Side-chain swaps in an antibody Fv against an autophagy-related protein

The target is an autophagy-related protein from Oikopleura dioica.

Target sequence, whose residues carry no prefix: MSSTDELAKFNSLTKDERVMSSGRIRAKYPSKVPIVLHRSAGNTAVPELSRFRYLVPVDLRVSELITVIRRNIKDSEFDESKSLFLIINNSVMPSSSQTVAELDQLYKNEDGFLYMNYSGENTFGA

Starting Fv, with heavy (H:) and light (L:) chains each numbered sequentially: VH: QVQLQESGPGLVKPSQTLSLSCTVSGGSVSDSFDEWSWIRQYPGKGLEWIGYIYFLGFTRYNPSLKSRITISQHTSENQFSLKLNSVTVADTAVYYCARIEGIGIGGRALDIWGQGTMVTVSS VL: QSVLTQPPSASGSPGQSVTISCTGTSSDIGGYDYVSWYQHHPGKAPKLIISEVSKRPSGVPDRFSGSKSGNTASLTVSGLQAEDEAEYYCSSTTNNFIIVFGGGTKLTVL

Predicted complex (target, then binder):
């Protein structure tokens, strides 16, 4: 099953089902944040991750999260010379020094997940 | 603490389907970031990963075995299972179930193992 | 054939240090920090001793350490004790998120 199929199945859950899922995760792992992280649509400059749902430490900084994403991209041809940007709710580029705890407080979805995209292009203008 | 226990027949005839279950106690087979794996060890040889099942029933399988494997979750029994079709003597092994801790983006380690169950394929 | 290459055996005297190598490719060990090591005493369940190249789970003595350079990961067991006699397996997750193992190393404590 492809990562596109997995994300589609997740999106077919009801809001109540996602709230229950995130609630159990947060109760079990109070020092972590459940994130939904996938490549921005139409972005071919960056390889795709094979999964979309992750559990990350609250004290992790954006700069560290970007580093971890680079190391987990399928195609090893993507190196540090290539740009990688993190985007929250399809609209916000967080500061590299912000923590996941700060992003969660500011941008957590009402279903309890924190939604992020990564992109090789710094363009929101479309 | 989470504990795992394999169960199933110790002897299977060639061409039949090998069916094993793994019972999870102290945790839930569903609704977590944990991933549930099957591994086997040939007599006198090393470990071979078979596959795992995780979130919403998604699976990943060893490519060399993929056509013969089915891994399933059984939420009401708090179990996950392995079916391996069309077995031969080459499938004789100790079969382990194990948990993959799914915390973070990076690390994937089999942190909790069952005790293993010996399966012999013989006429 | 195992995907990752380990020496079939290693040995040392009590109190000495032994290093076990695990060689893969850029698609596994070289590309990612998914390296883990397992200790397996015959008749018992395998036990995780190192994850993410160098991290020790709670309860694992600090005489076990891990590292990697390029496509080769290493497990070092210092201050060898009799109970360290076991089989040791390295493992990695590949770039398509399947799991591969080394062939195992039988460590003998002399």
């Amino acid at each position: 099953m492809s990562s596109t199929d997995e994300l589609a199945k997740f999106n077919s859950l009801t809001k109540d089902e996602r709230v229950m899922s995130s609630g159990r995760i947060r109760a079990k792992y109070p020092s972590k944040v459940p994130i939904v992280l996938h490549r921005s649509a139409g972005n071919t400059a960056v390889p795709e991750l094979s999964r979309f749902r992750y559990l990350v430490p609250v004290d992790l900084r954006v700069s560290e999260l970007i580093t971890v994403i680079r190391r987990n991209i399928k195609d090893s041809e993507f190196d540090e010379s290539k740009s990688l940007f993190l985007i929250i709710n399809n609209s916000v580029m967080p500061s590299s020094s912000q923590t996941v705890a700060e992003l969660d407080q500011l941008y957590k979805n009402e279903d309890g997940f924190l939604y992020m995209n990564y992109s090789g292009e710094n363009t929101f203008g479309a | 603490q989470v504990q795992l226990q394999e169960s199933g027949p110790g002897l299977v005839k060639p061409s039949q389907t090998l069916s094993l279950s793994c019972t999870v106690s102290g945790g839930s087979v569903s609704d977590s970031f944990d991933e549930w794996s099957w591994i086997r060890q040939y007599p006198g040889k090393g470990l071979e990963w078979i596959g795992y099942i995780y979130f919403l029933g998604f699976t990943r399988y060893n490519p060399s075995l993929k056509s013969r494997i089915t891994i399933s979750q059984h939420t009401s029994e708090n179990q996950f299972s392995l079916k391996l079709n069309s077995v031969t003597v080459a499938d004789t092994a100790v079969y382990y179930c194990a948990r993959i801790e799914g915390i973070g983006i990076g690390g994937r380690a089999l942190d909790i193992w069952g005790q293993g169950t010996m399966v012999t394929v013989s006429s | 054939q195992s995907v990752l290459t380990q020496p079939p055996s290693a040995s040392g005297s009590p109190g000495q240090s032994v290093t076990i190598s695990c060689t893969g490719t850029s698609s596994d060990i070289g590309g990612y920090d998914y390296v883990s090591w397992y200790q397996h005493h015959p008749g018992k369940a395998p036990k995780l001793i190192i994850s993410e190249v160098s991290k020790r789970p709670s309860g694992v003595p600090d005489r076990f350490s891990g590292s990697k350079s390029g496509n080769t990961a290493s497990l070092t067991v210092s201050g060898l004790q009799a109970e360290d006699e076991a089989e040791y397996y390295c493992s990695s997750t590949t770039n398509n998120f399947i799991i591969v193992f080394g062939g195992g190393t039988k460590l003998t404590v002399l």

All structures and binding outcomes here are computed predictions, not measurements.

1. The first step pairs H:L56E in CDR-H2 with L:Y34W in CDR-L1. The leucine packs on K9 and hydrogen-bonds to it through its own backbone, while the tyrosine packs against and hydrogen-bonds to N72. For predicted binding, the pair is detrimental, and the starting design remains the baseline. The variant has no reliable pose. Losing the tyrosine hydroxyl could matter, but neither swap can be blamed individually.

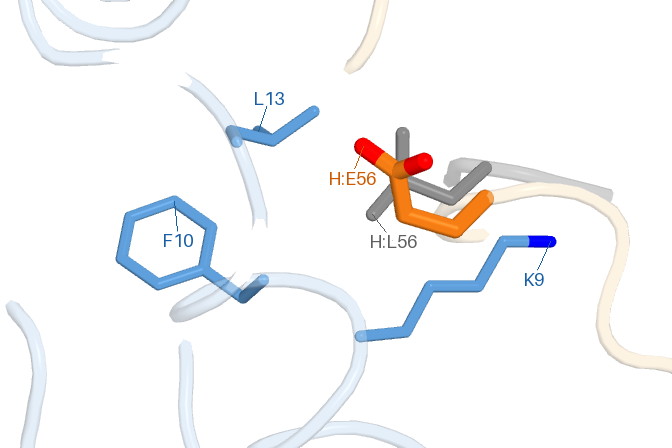
H:L56E near K9, F10 and L13, overlaid on the earlier pose, with the old side chain gray, the new one orange and target residues blue. These views use one predicted model apiece and draw its polar contacts as dashes; some don't hold up in repeat predictions, and the text doesn't count them.

2. H:S32V changes a CDR-H1 serine that only grazes R53. Compared with the baseline, the variant shows a loss of predicted affinity. It cannot be placed with confidence, and so faint a contact hardly explains that. Perhaps this spot prefers a polar side chain to a branched, greasy one.

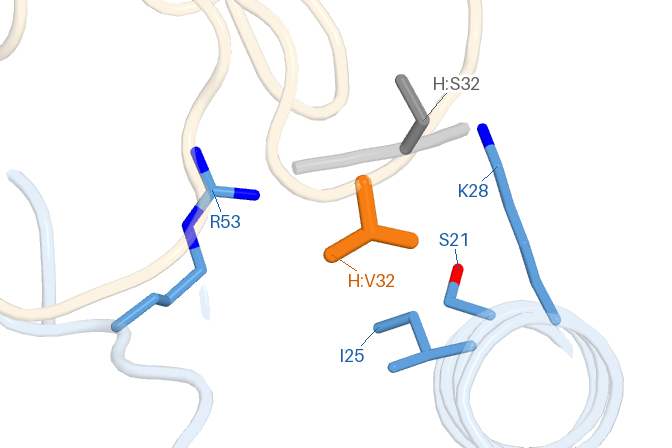
H:S32V with S21, I25, K28 and R53.

3. Next come H:D34V and H:F58H. The CDR-H1 aspartate brushes K28 and Y29, and the CDR-H2 phenylalanine lies against M1, E6 and K9. With these swaps, predicted affinity falls. No convincing pose emerges; removing an acid near a lysine and making a packing ring more polar are both plausible costs.

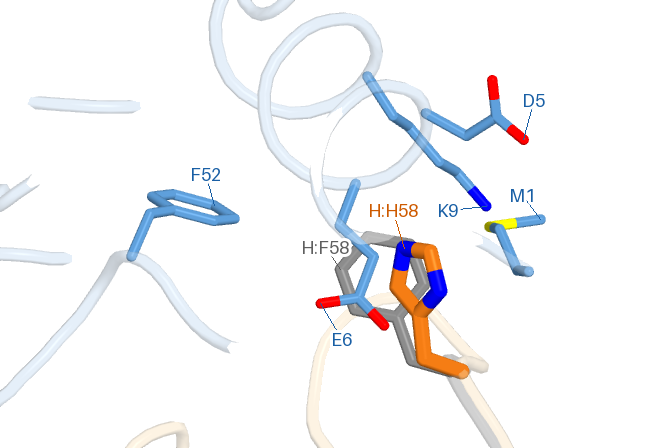
H:F58H overlaid on the earlier pose, with M1, D5, E6 and K9.

4. H:D31Q alters a CDR-H1 residue with no lasting target contact, and H:L56I reshapes the leucine on K9. The combination is modelled as detrimental to binding. The pose is again uncertain, and the contacts offer no clear reason why such mild changes should hurt.

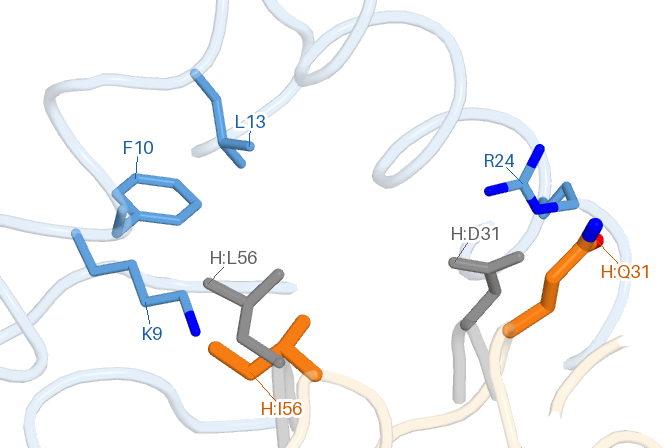
H:L56I and H:D31Q overlaid on the earlier pose, with K9, F10, L13 and R24.

5. This step combines H:F55L, H:G104R and L:N95S. The phenylalanine nestles against F10, F52 and R53, the CDR-H3 glycine makes a main-chain hydrogen bond with the strand at L55, and the CDR-L3 asparagine has no steady partner. Against the baseline, the variant loses computed affinity. It has no dependable pose. Leucine may underfill the aromatic patch, or arginine may crowd the strand.

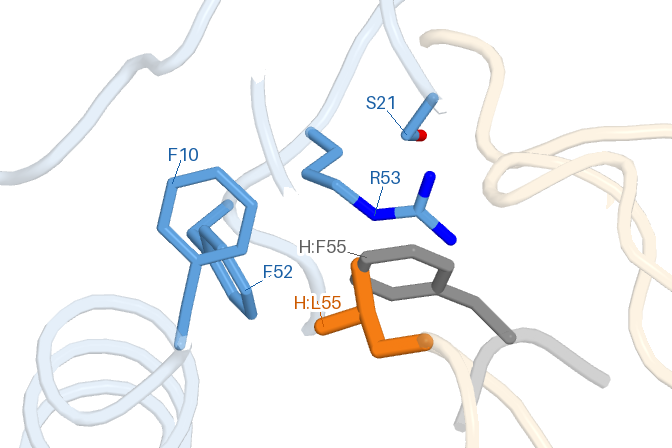
H:F55L with F10, S21, F52 and R53.

6. H:Y54W and L:Y32E replace two tyrosines. The first hydrogen-bonds to E6 and packs on E6 and R51; the second rests on R71 and N72 and bonds to the K74 backbone. With both swapped, expected affinity falls. The model settles on no trustworthy pose. Both hydroxyls are gone, along with the ring against R71, and any of these losses could contribute.

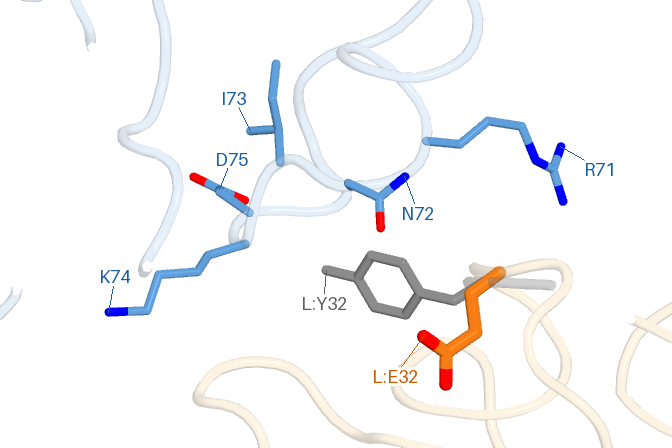
L:Y32E overlaid on the earlier pose, with R71, N72 and K74.

7. H:G102E adds a side chain to a CDR-H3 position without steady contacts, while L:Y32F removes the hydroxyl from the tyrosine beside R71, N72 and K74. For predicted binding, the pair is strongly beneficial and becomes the baseline. The pose shifts. H:E102 packs on L55 and hydrogen-bonds to its backbone, and L:F32 keeps only R71. Elsewhere, H:S32 bonds to S21, H:R60 meets R51, and H:I105 trades N72 for P57. The gain may come from this general reseating, and I cannot divide it between the swaps.

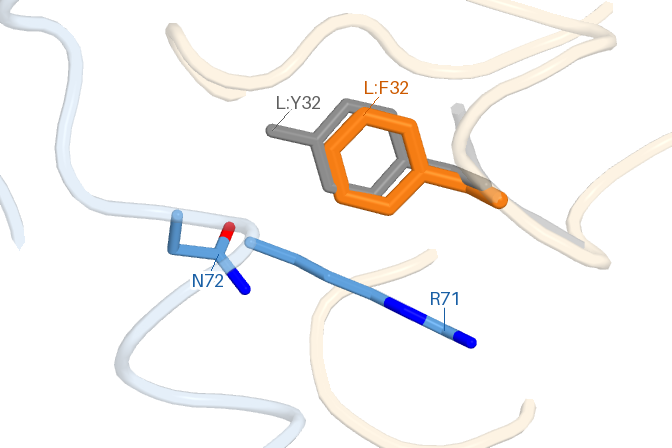
L:Y32F with R71 and N72, the old binder overlaid on the new pose.

8. H:F58R puts a positive charge in place of the ring lying on M1, E6 and K9. Relative to the new baseline, the variant shows a large loss of predicted affinity. No credible pose remains. Although E6 might seem to invite arginine, this surface probably wants a nonpolar ring, and K9 could repel the charge.

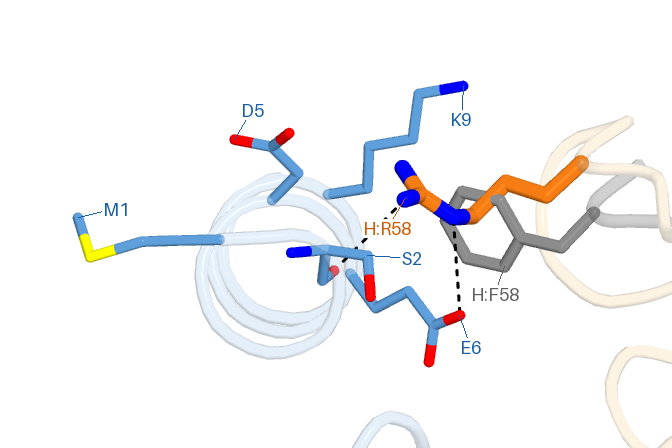
H:F58R with M1, D5, E6 and K9.

9. H:E35F and H:Y54F change the CDR-H1 glutamate that forms a salt bridge with R51 and the tyrosine that bonds to E6 and packs on R51. With this pair, modelled affinity falls sharply. The Fv adopts a different pose, with H:F54 on P57 and D59, and H:F35 just reaching D59. The carboxylate and hydroxyl may together have held the binder in register.

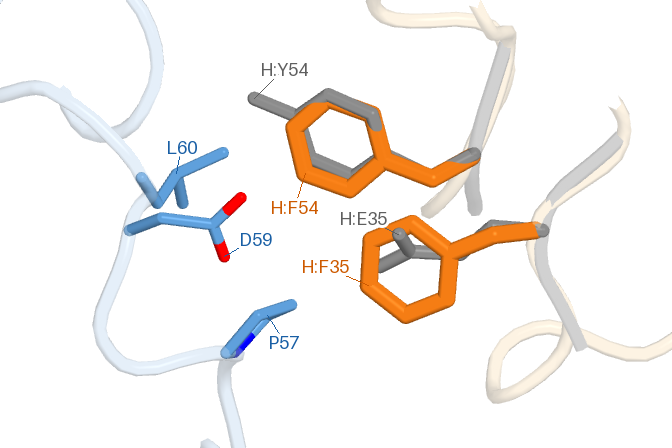
H:Y54F and H:E35F with P57, D59 and L60, the old binder overlaid on the new pose.

10. H:F33W enlarges the CDR-H1 ring that sits among I25, P34, R53 and L55, between a helix and the sheet. For binding, the swap is predicted to be beneficial, and it joins the baseline. Tryptophan keeps those neighbours, reaches R24 and F113, and hydrogen-bonds to both the side chain and backbone of S21. The indole likely fills the pocket better while offering a donor that phenylalanine lacks. H:E102 loses its bond to L55, so that bond seems dispensable.

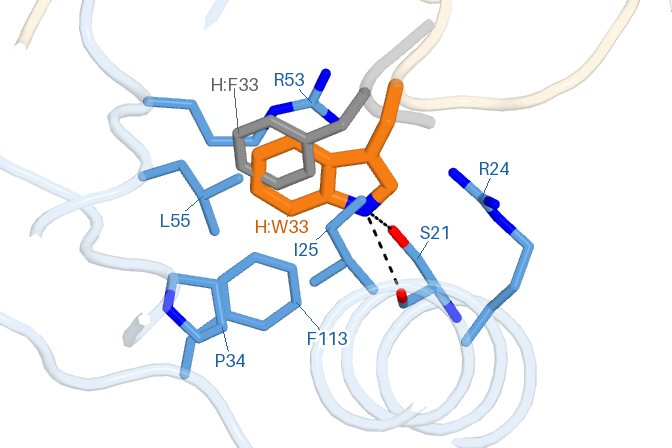
H:F33W with S21, R24, I25, P34, R53, L55 and F113.

11. L:N95S and L:N96D alter neighbouring CDR-L3 asparagines, the first now against N72 and the second skimming S50. The variant shows essentially no change in predicted affinity, so the baseline stands. Both new residues keep the old contacts. Farther away, H:F58 gains D5, while H:F55 loses R53 and H:L56 loses L13. This edge of the interface appears tolerant of small polar residues.

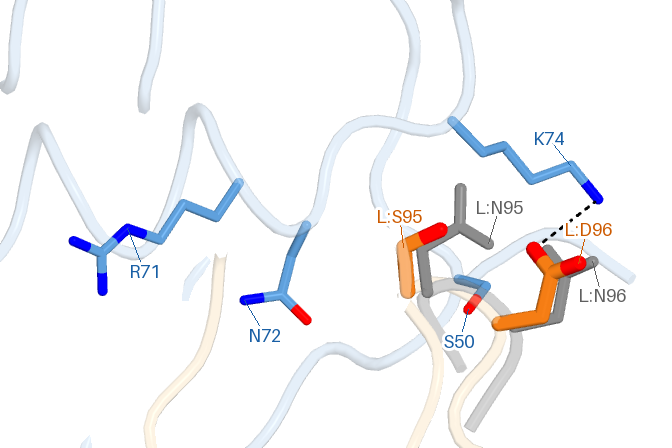
L:N95S and L:N96D with S50, R71, N72 and K74.

12. Here H:S32D, H:I105L and L:N95S come together. H:S32 bonds to S21 and, through its backbone, to R53; H:I105 in CDR-H3 packs among Y54, V56, P57, L60 and V68; L:N95 touches N72. With these swaps, computed affinity stays about where it was, and none is kept. H:D32 adds salt bridges to R24 and R53, H:E102 regains its bond to L55, and L:S95 still meets N72, but H:L105 loses P57 and L60. Polar gains may be offsetting poorer packing.

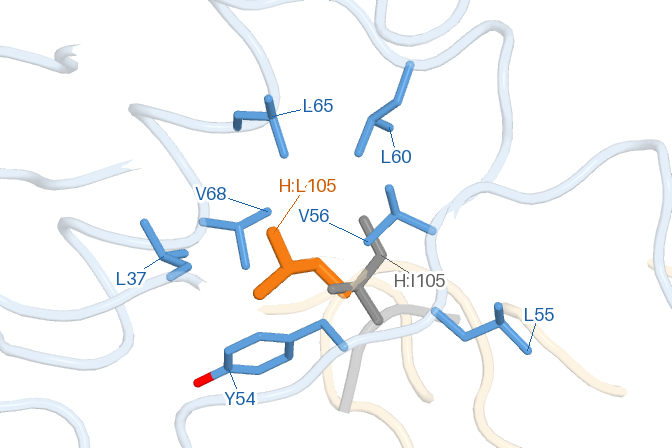
H:I105L with Y54, L55, V56, L60 and V68.

13. H:I105L is now made alone, on the isoleucine in that largely hydrophobic pocket. For predicted binding, it is detrimental. Leucine holds only V56 and V68, and the return of the H:E102 bond to L55 does not compensate. Isoleucine's branching probably fits better, which suggests that the accompanying swaps in step 12 made up a deficit.

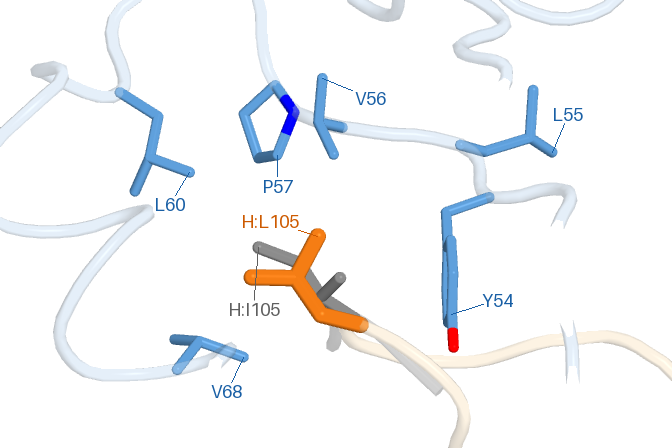
H:I105L with Y54, V56, P57, L60 and V68.

14. This step combines H:R60Y, H:E102Q and H:G104W. The CDR-H2 arginine forms a salt bridge with E6, hydrogen-bonds to S50 and packs on R51 despite their like charges. H:E102 lightly touches K32, Y54 and L55, and H:G104 grazes L55. Compared with the baseline, the variant loses modelled affinity. H:Y60 barely reaches R51, H:Q102 remains marginal, and H:W104 packs on P57, L60 and V68 as H:I105 loses P57. The missing arginine network is a likely cost, though tryptophan may also compete for the isoleucine's pocket.

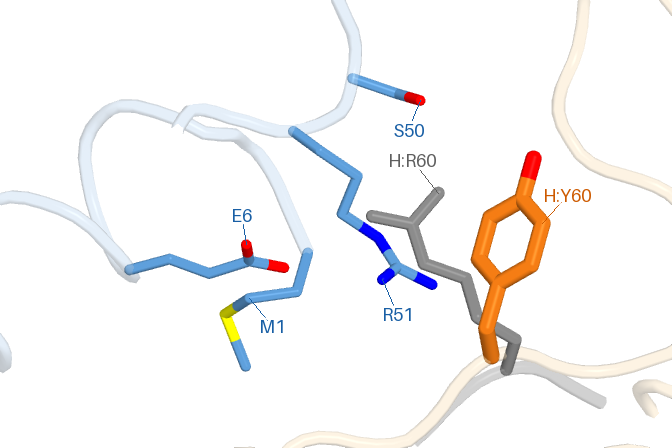
H:R60Y with M1, E6, S50 and R51.

15. H:S32D and L:N95S return, this time with H:L56K. The serine bonds to S21 and R53, the asparagine touches N72, and the leucine lies on K9 and L13. With this trio, predicted affinity rises, and all three enter the baseline. H:D32 and L:S95 preserve the old contacts, without the salt bridges of step 12. H:K56 keeps only K9, while H:F55 gains K9 and H:F58 gains D5. An acid near R24 and R53 may help, as may closer ring packing on the first helix, but the contacts single out no swap.

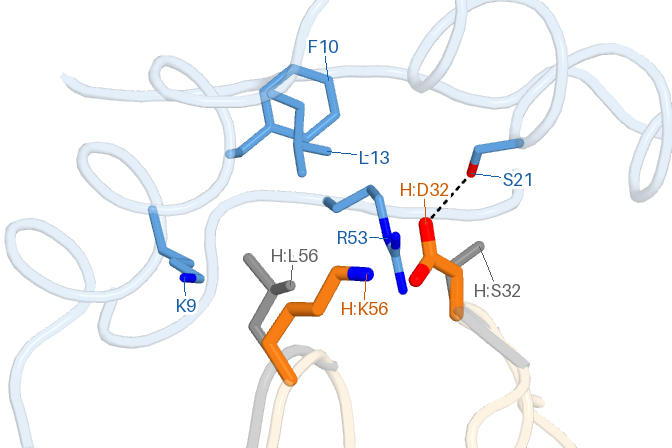
H:S32D and H:L56K with K9, F10, L13, S21 and R53.

16. H:E35K, H:R60L and L:G31S change the glutamate paired with R51, the arginine bridging E6 and S50, and a CDR-L1 glycine just touching R71. For predicted binding, the set is strongly detrimental. H:K35 brings a like charge up to R51, H:L60 has no stable contact, and both H:Y52 and H:Y54 let go of R51. A new backbone bond from L:S31 to R71 is apparently little compensation for dismantling this polar cluster.

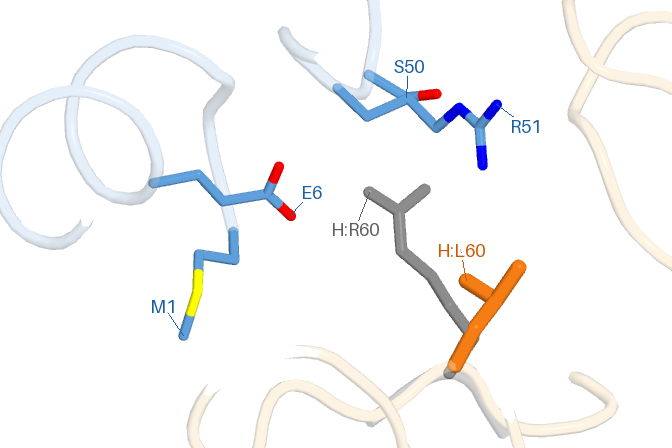
H:R60L with M1, E6, S50 and R51.

The best design is the baseline from step 15, carrying H:S32D, H:F33W, H:L56K, H:G102E, L:Y32F and L:N95S. It is predicted to bind far better than the start, with a confidently modelled interface.

Final sequence: VH: QVQLQESGPGLVKPSQTLSLSCTVSGGSVSDDWDEWSWIRQYPGKGLEWIGYIYFKGFTRYNPSLKSRITISQHTSENQFSLKLNSVTVADTAVYYCARIEEIGIGGRALDIWGQGTMVTVSS VL: QSVLTQPPSASGSPGQSVTISCTGTSSDIGGFDYVSWYQHHPGKAPKLIISEVSKRPSGVPDRFSGSKSGNTASLTVSGLQAEDEAEYYCSSTTSNFIIVFGGGTKLTVL

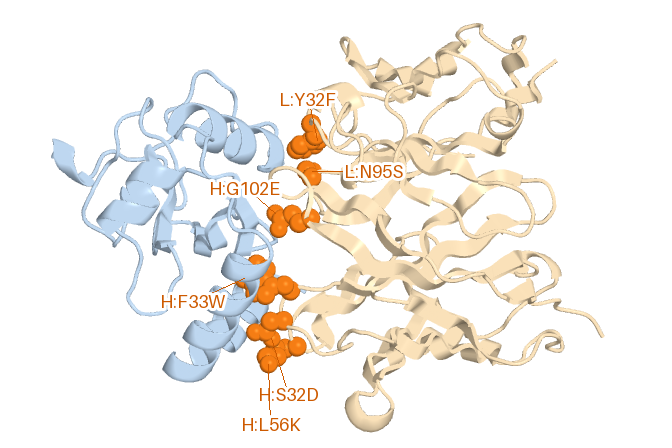
The whole final complex, with the target pale blue, the binder pale orange and side chains that differ from the start as orange spheres.

The predictions favor two well-fitted hydrophobic anchors: tryptophan at H:33, packed among I25, P34, L55 and F113 and bonded to S21, and isoleucine rather than leucine at H:105, against Y54, V56, P57, L60 and V68. They also favor phenylalanine at H:58 along the first helix, where arginine is especially costly. The rings of H:F55 by F10 and F52, and L:F32 on R71 and N72, look worth keeping, though neither is tested alone.

Around these anchors, the models favor matched polar groups. H:E35 and H:Y52 hold R51, H:Y54 and H:R60 engage E6, and acids at H:31 and H:34 pair with R24 and K28. H:32 suits serine or aspartate, with valine best avoided. Steps that strip the charge from H:35 or H:60 all fare worse, although always alongside other swaps, so the safest reading is to preserve the cluster around E6 and R51 as a whole.